A surface that mixes nonpolar side chains with acidic and basic ones poses a double problem: a binder has to cover the oily parts without stranding a charge away from water. The target here, an S1 motif domain-containing protein from a Planctomycetota bacterium (possibly just one domain of it), offered such a surface to a 66-residue helical minibinder. Every structure was a prediction, and every statement about binding was drawn from those predictions, with nothing measured.

Target sequence: MSCDWLKPYIGCVVVCDLDEFYLVIGTLTDVSDLHLAFVDADLHDHREANSTKEVYVMETRKIGVRVNRARLAIPLHRLVGISRMDEVVA

Starting binder: SFLETIARLMEKYKDDEEMQELLQKIEDLYIAAGGHDIAYDEEFFDLLTALEELRRKREAEEAAAA

In silico complex, binder last:
Amino acid sequence: MSCDWLKPYIGCVVVCDLDEFYLVIGTLTDVSDLHLAFVDADLHDHREANSTKEVYVMETRKIGVRVNRARLAIPLHRLVGISRMDEVVA
Amino acid sequence: SFLETIARLMEKYKDDEEMQELLQKIEDLYIAAGGHDIAYDEEFFDLLTALEELRRKREAEEAAAA
Repeated sequence: MSCDWLKPYIGCVVVCDLDEFYLVIGTLTDVSDLHLAFVDADLHDHREANSTKEVYVMETRKIGVRVNRARLAIPLHRLVGISRMDEVVA
Repeated sequence: SFLETIARLMEKYKDDEEMQELLQKIEDLYIAAGGHDIAYDEEFFDLLTALEELRRKREAEEAAAA
């Protein structure tokens, strides 16, 4: 799978959907054909949440990223979707 | 997939002991942790960072040798 389409997101605060229950919200620092690398990230397991993913993202935009990983890498094949935080609409 | 990419790199660099050792560590960690649990492991971040650095170095060496 090519990772070239992800390169414009490097340096941006992004919202990544990984699967039904997981989000990553953080600063994308590198991409490869194996992985995405983040700093200052929230790896969010939505199974423990009492709101929708959409509400969680809107709260995060308002209050800032609830960092729980200073450094985070995820396998590229886990990525379902990606958005810039500043492009998320209410 | 992740493991398919690892296997391709292991074959491409089959005579490269440094690359083989690093790729083996990454594969072992990925398998042991399972897919989504691997994201909790800062070692995974560090190993992939090292891998990308080594890949860049090897690609530069290949270009210089051509």

In the starting model, binder Phe2, Thr5, Ile6 and Leu48 gathered around target Leu34, while binder Phe2, Tyr30, Ile38 and Phe44 surrounded target Pro75. Binder Phe45 lay along the target strand from Arg71 to Ala73. Binder Glu42 and Asp46 paired with target Arg71, and binder Arg8 and Arg55 with target Asp33. Each trial was made from, and compared with, the best design up to that point, called the parent sequence.

Trial 1, p.His36Trp + p.Leu48Lys, scored far below the parent sequence. Binder His36 had rested against target Tyr22, and binder Leu48, in helix 4, against target Leu34 and His35. The variant could not be placed reliably, so its contacts were unknown. Burying a lysine charge beside a leucine was a plausible cost, though the bulky tryptophan could also have contributed.

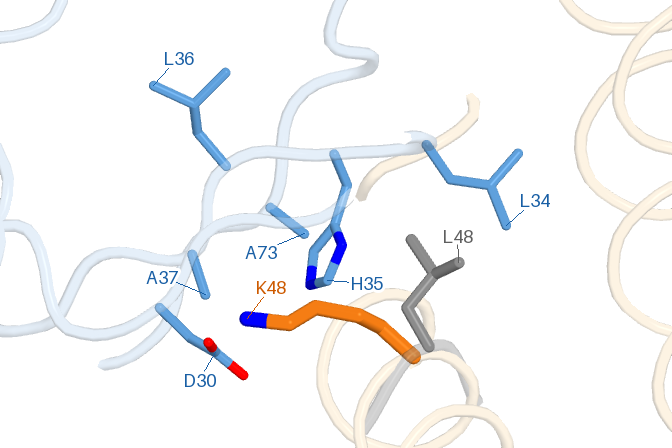
The p.Leu48Lys variant laid onto the earlier pose near target Leu34, His35 and Ala73, with the old side chain gray, the new one orange and target residues blue. Here and below, any dashes link polar atoms that lie close in one sampled model; the text counts only contacts that most of the models share.

Trial 2, p.His36Gly + p.Leu48Phe, scored about level with the parent sequence and was not kept. Binder Phe48 covered target Leu34 and His35 as leucine had. Binder Gly36 gave up target Tyr22 but made a backbone hydrogen bond to target Arg78. Binder Phe44 lost target Ala73 and Pro75, and binder Phe45 also left Ala73, so gains and losses may have cancelled.

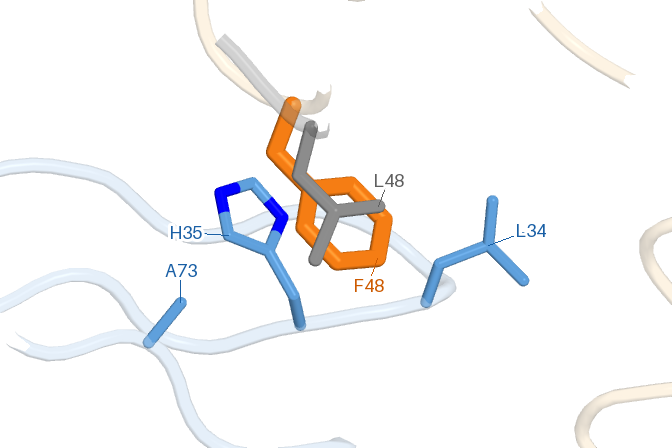
The p.Leu48Phe change beside target Leu34, His35 and Ala73.

In trial 3, p.Tyr30Gln + p.Ala39Leu was predicted to impair binding. The binder's Tyr30 ring had lain against target Pro75, and its Ala39 had only grazed the surface around target Leu43 and Ile74. Neither replacement held a steady contact. Binder Ile38 also left Pro75, while binder Tyr40 moved onto it from target Leu43 and Arg69. Aromatic rings stack well on proline, so losing one may have mattered.

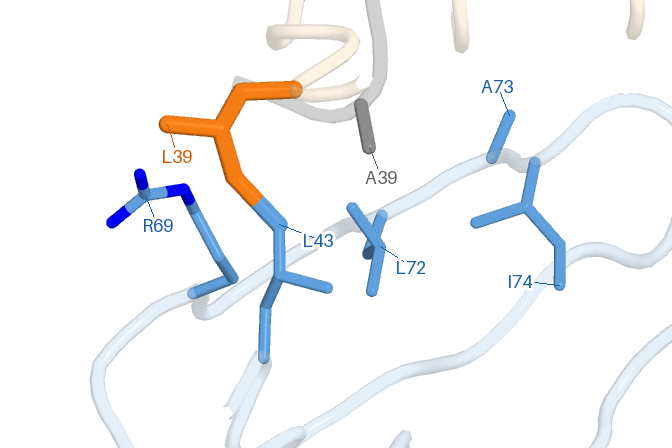
The p.Ala39Leu change with target Leu43, Leu72 and Ile74.

Trial 4 introduced p.Phe2Leu + p.Asp46Tyr and was computed to be strongly unfavorable. Binder Phe2 had spanned target Leu34 and Pro75, and binder Asp46 had formed a salt bridge with target Arg71. No dependable arrangement of the new complex emerged. Shrinking a nonpolar contact and removing a complementary charge were both plausible causes.

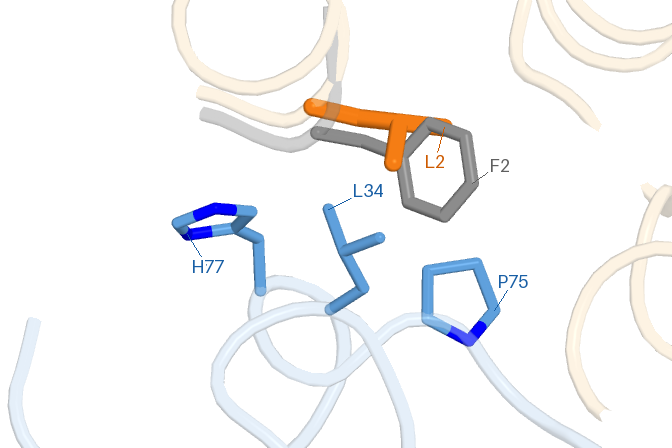
The p.Phe2Leu change near target Leu34, Pro75 and His77.

Trial 5, p.Gly35Ser + p.Tyr40Glu, was predicted to improve binding and became the parent sequence. In a binder loop, Gly35 had only brushed target Arg78, whereas Ser35 made a backbone hydrogen bond to it. Binder Glu40 stayed loosely near target Leu43 and Arg69, where tyrosine had packed. The hydrogen bond, an acid near an arginine, or both may have outweighed the lost packing.

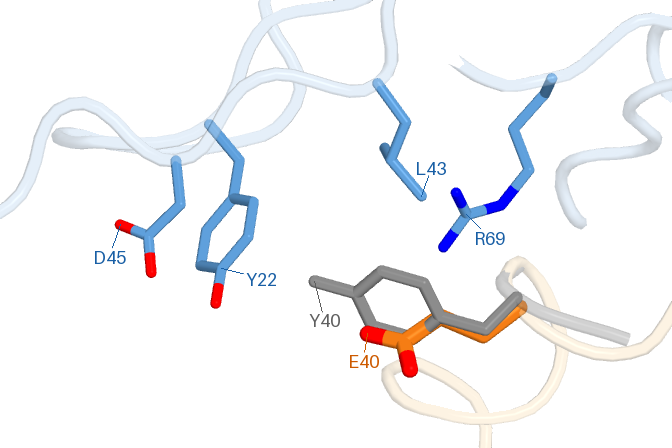
The p.Tyr40Glu change among target Tyr22, Leu43, Asp45 and Arg69.

With p.Leu9Val + p.Ala39Met, trial 6 scored above the parent sequence, and both changes were carried forward. Binder position 9 remained marginal to the interface. In helix 3, however, binder Met39 reached target Leu18, Leu43, Ile74, Pro75 and Arg78, suggesting that its long, flexible chain filled nonpolar space that alanine had left open. Binder Phe44 gained target Ile74, while binder Ile6 lost target Leu34.

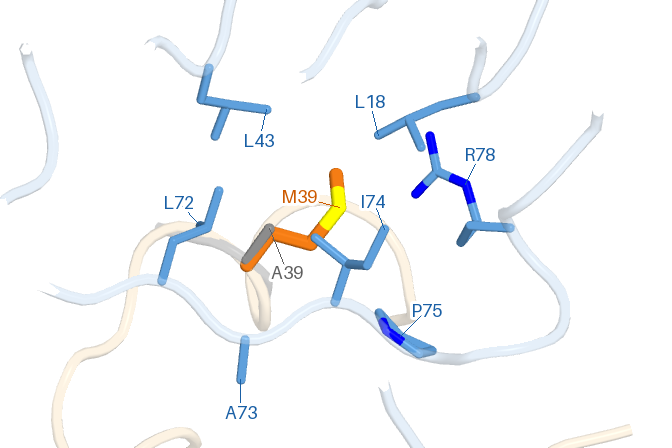
The p.Ala39Met change with target Leu18, Leu43, Ile74, Pro75 and Arg78.

Trial 7, p.Arg55Tyr + p.Arg56Lys, was predicted to destabilize the complex greatly. Binder Lys56 preserved the salt bridge to target Asp30, but binder Tyr55 exchanged the one to target Asp33 for packing against target Ser32 and His35. The binder shifted, separating its Tyr30 from target Pro75 and its Ser35 from target Arg78. The lost charge pair may have helped set the binder's orientation.

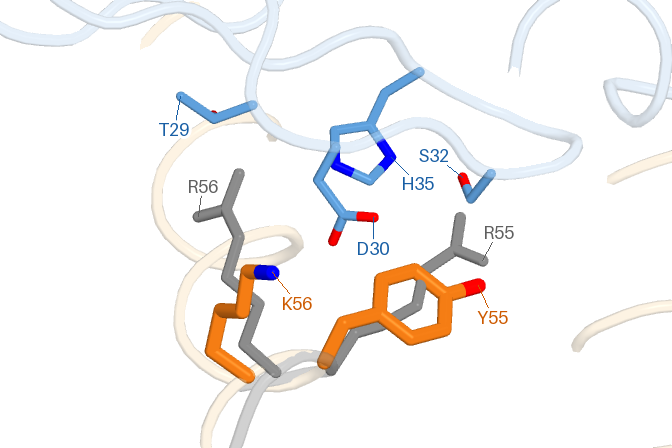
The p.Arg55Tyr + p.Arg56Lys changes near target Asp30, Ser32 and His35, with the old binder laid onto the new pose.

In trial 8, p.His36Glu + p.Arg55His scored far below the parent sequence. Binder His36 had packed and hydrogen-bonded with target Tyr22, while Glu36 merely skimmed target Arg78. Binder His55 hydrogen-bonded to target Asp30 in place of the bridge to Asp33. The pose moved again, drawing binder Tyr30 and Ile38 off target Pro75. A new salt bridge from binder Glu40 to target Arg47 apparently did not compensate.

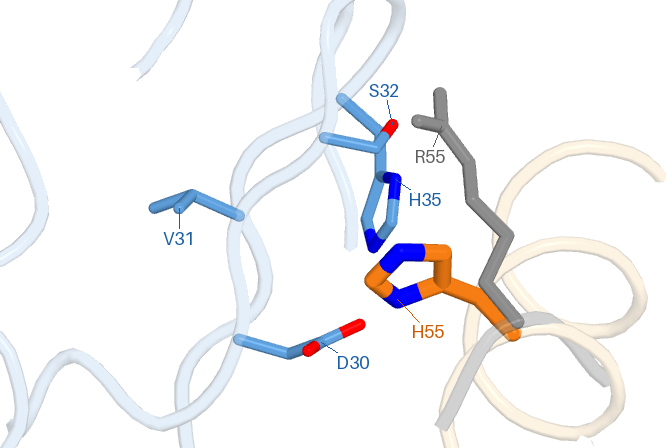
The p.Arg55His change near target Asp30, Ser32 and His35, with the old binder laid onto the new pose.

Trial 9, p.Glu42Ala + p.Glu52Asp, was computed to be unfavorable. Alanine at binder position 42 removed a salt bridge to target Arg71. Binder Glu52 had touched target Ser32 while close to the like charge of target Asp33; the shorter Asp52 lost that packing and lay near target Asp30 instead. The pair seemed to sacrifice an attraction while only relocating a repulsion.

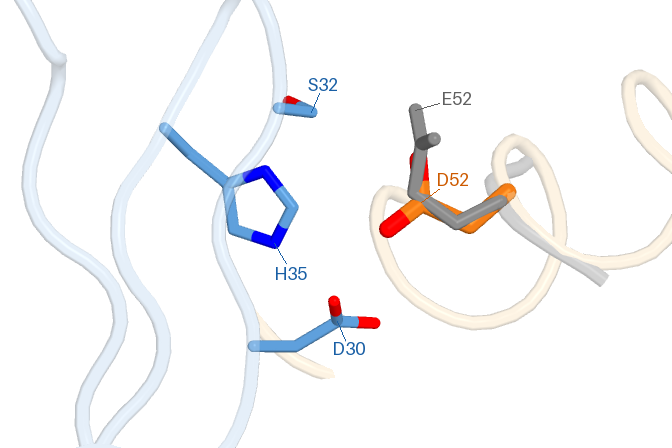
The p.Glu52Asp change beside target Asp30, Ser32 and His35.

Trial 10, p.Ile38Val + p.Asp41Ser, was predicted to stabilize the complex and became the parent sequence. Binder Val38 met target Pro75 as isoleucine had, and binder loop position 41 had no lasting target contact before or after. Some interactions elsewhere disappeared, including the hydrogen bond from binder His36 to target Tyr22. The contacts did not explain the gain.

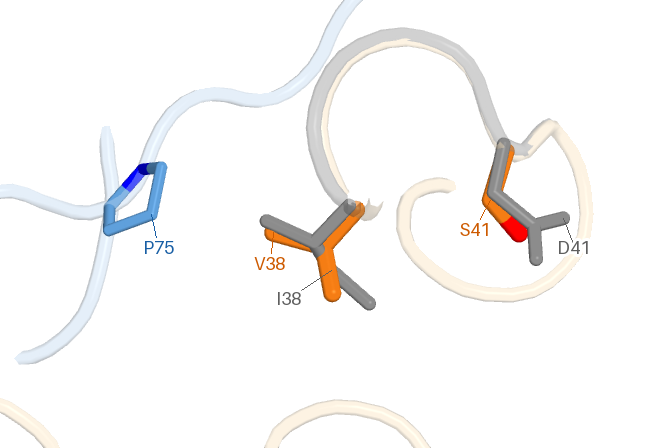
The p.Ile38Val + p.Asp41Ser changes with target Pro75.

For trial 11, p.Ser35Asn + p.Glu40Arg was predicted to impair binding. Binder Asn35 lacked serine's backbone hydrogen bond to target Arg78. In the parent sequence, binder Glu40 by now formed a salt bridge with target Arg69. Its replacement packed and hydrogen-bonded with target Tyr22 but brought a positive charge next to Arg69, probably turning attraction into repulsion.

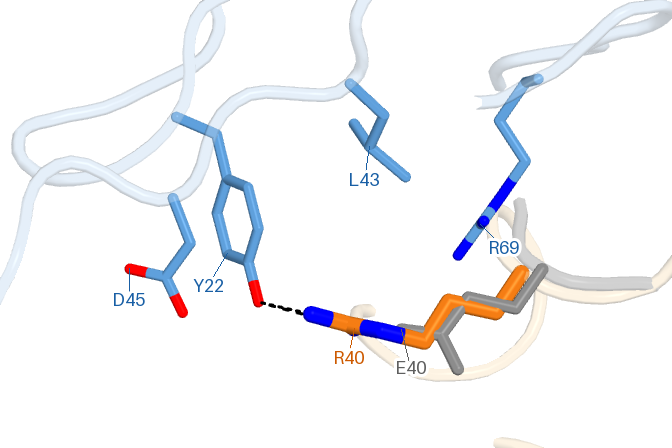
The p.Glu40Arg change among target Tyr22, Leu43, Asp45 and Arg69.

Trial 12 combined p.Thr5Asn + p.Phe44Leu and scored far below the parent sequence. Binder Thr5 had sat against target Asp33 and Leu34, which Asn5 scarcely reached. Binder Leu44 kept none of the ring's hold on target Ala73 and Pro75, and binder Tyr30 and Val38 left Pro75 too. This suggested that the side chains around the proline supported one another.

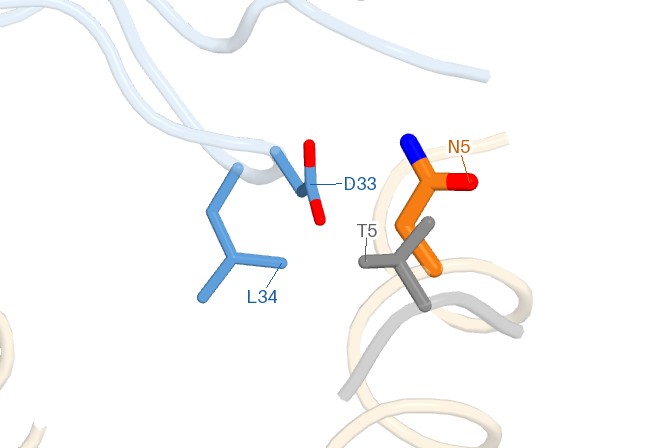
The p.Thr5Asn change beside target Asp33 and Leu34.

In trial 13, p.Val38Met + p.Phe45Tyr was computed to be highly unfavorable. Binder Met38 made only glancing contact with target Pro75, where valine had packed. Binder Tyr45 still lay along target Arg71 to Ala73, but binder Tyr30 lost Pro75 and binder Met39 lost target Leu43. Either the longer chain or the added hydroxyl may have disturbed a close fit.

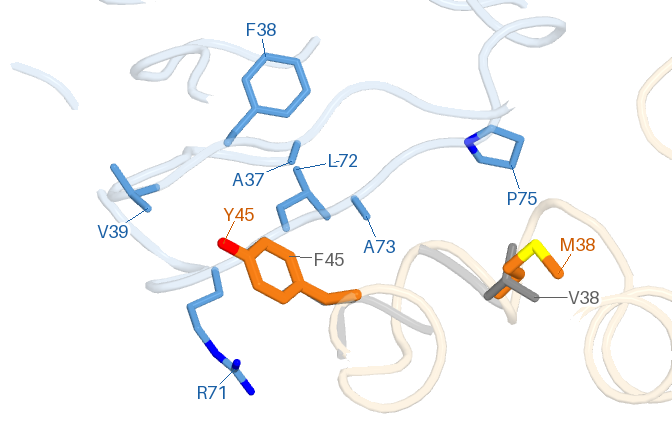
The p.Val38Met + p.Phe45Tyr changes with target Ala37, Arg71, Leu72, Ala73 and Pro75.

Trial 14, p.His36Ile + p.Met39Phe, was predicted to impair binding severely. Binder Ile36 lost histidine's contact with target Tyr22. Binder Phe39 kept target Leu43 and Ile74 but traded target Leu18 and Pro75 for Tyr22 and Arg78. A rigid ring perhaps could not follow methionine's path, although its effect was not separated from that of position 36.

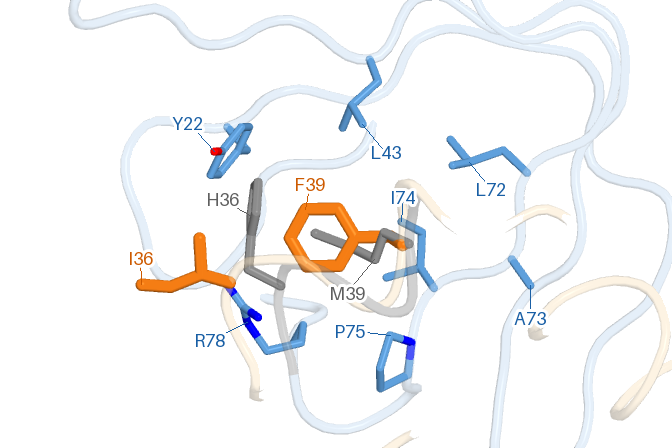
The p.His36Ile + p.Met39Phe changes near target Tyr22, Leu43, Ile74 and Arg78.

Trial 15, p.Asp46Glu + p.Leu48Phe, left predicted binding essentially unchanged, and the parent sequence stayed. Binder Glu46 maintained the salt bridge to target Arg71, and binder Phe48 maintained the packing against target Leu34 and His35. Both positions appeared to accept a larger side chain of similar chemistry.

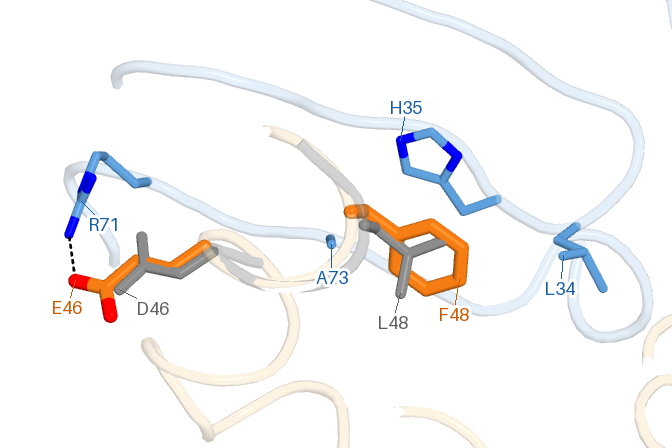
The p.Asp46Glu + p.Leu48Phe changes with target Leu34, His35, Arg71 and Ala73.

With p.Phe2Ile + p.Ser35Leu, trial 16 scored far below the parent sequence. Binder Ile2 retained target Leu34 and Pro75 and added target His77. Binder Leu35 also leaned on His77, but the backbone hydrogen bond to target Arg78 was gone. The extra packing seemed a poor exchange for that bond, the aromatic ring, or both.

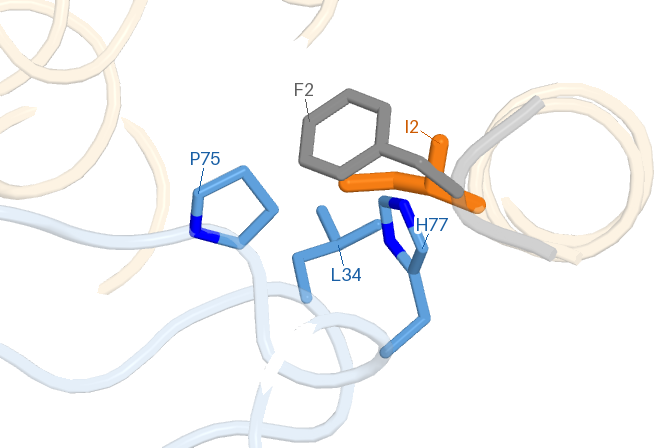
The p.Phe2Ile change near target Leu34, Pro75 and His77.

Trial 17, p.Glu40Asp + p.Phe45Met, was predicted to destabilize the complex sharply. Both binder residues kept their partners: Asp40 bridged to target Arg69, and Met45 lay along target Arg71 to Ala73. Yet the salt bridges from binder Glu42 to target Arg71 and binder Arg55 to target Asp33 vanished. The original side chains may have held helix 4 in a better position for those pairs.

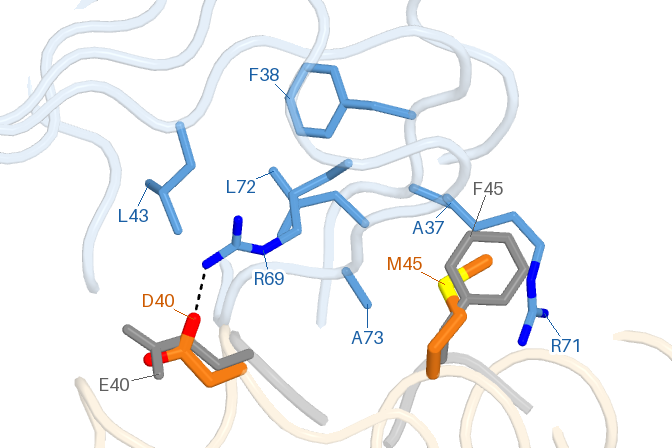
The p.Glu40Asp + p.Phe45Met changes with target Arg69, Arg71, Leu72 and Ala73.

In trial 18, p.Ser35Gly + p.Met39Leu was computed to be strongly unfavorable. Binder Gly35 lost the backbone hydrogen bond to target Arg78. Binder Leu39 still reached target Leu18, Leu43 and Ile74, and added Tyr22 and Arg78, but left Pro75. A floppier loop or the poorer fit of a branched side chain could have been responsible.

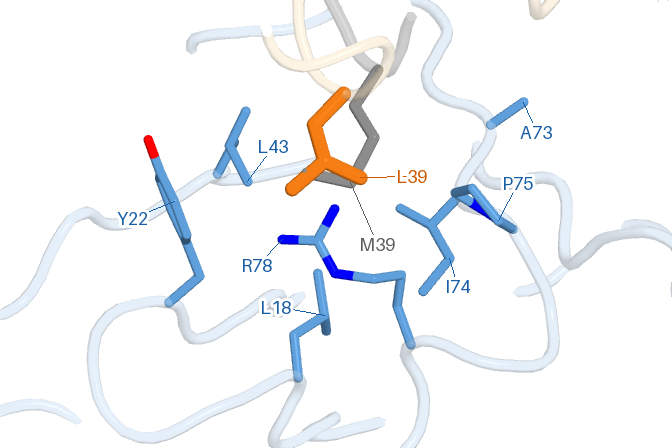
The p.Met39Leu change among target Leu18, Tyr22, Leu43, Ile74, Pro75 and Arg78.

The best design overall came from trial 10. It carried p.Leu9Val + p.Gly35Ser + p.Ile38Val + p.Ala39Met + p.Tyr40Glu + p.Asp41Ser, scored far above the starting binder, and had a confidently predicted interface.

Final binder: SFLETIARVMEKYKDDEEMQELLQKIEDLYIAAGSHDVMESEEFFDLLTALEELRRKREAEEAAAA

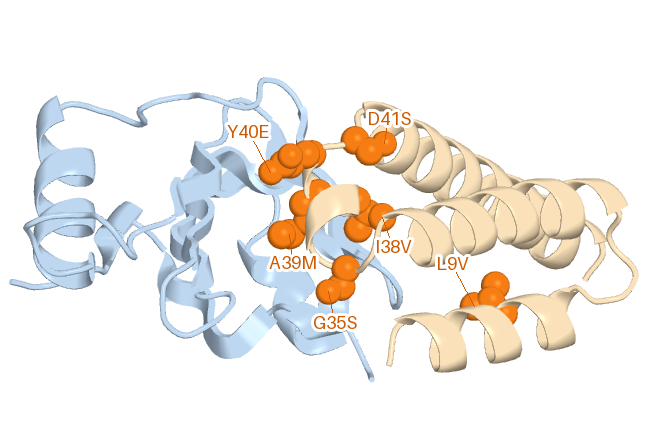
The whole final complex, with the target pale blue, the binder pale orange and the side chains that differ from the start as orange spheres.

Because changes always came in pairs, preferences at single positions remained inferences. The predictions favored a closely fitted nonpolar center: binder Phe2, Tyr30, Val38 and Phe44 around target Pro75, binder Phe45 along target Arg71 to Ala73, and a flexible methionine at binder position 39 reaching target Leu18, Leu43 and Ile74. Over target Leu34 and His35, binder position 48 accepted leucine or phenylalanine.

Around that center, they favored binder Ser35 with its backbone hydrogen bond to target Arg78, and complementary charges: binder Glu40 for target Arg69, acids at binder positions 42 and 46 for target Arg71, and binder Arg55 and Arg56 for target Asp33 and Asp30. They argued against removing or reversing those charges, placing lysine at binder position 48, altering the central aromatic residues, or using leucine or phenylalanine at binder position 39. Added packing was not enough when the contacts around target Pro75 or the polar pairings at the rim were lost.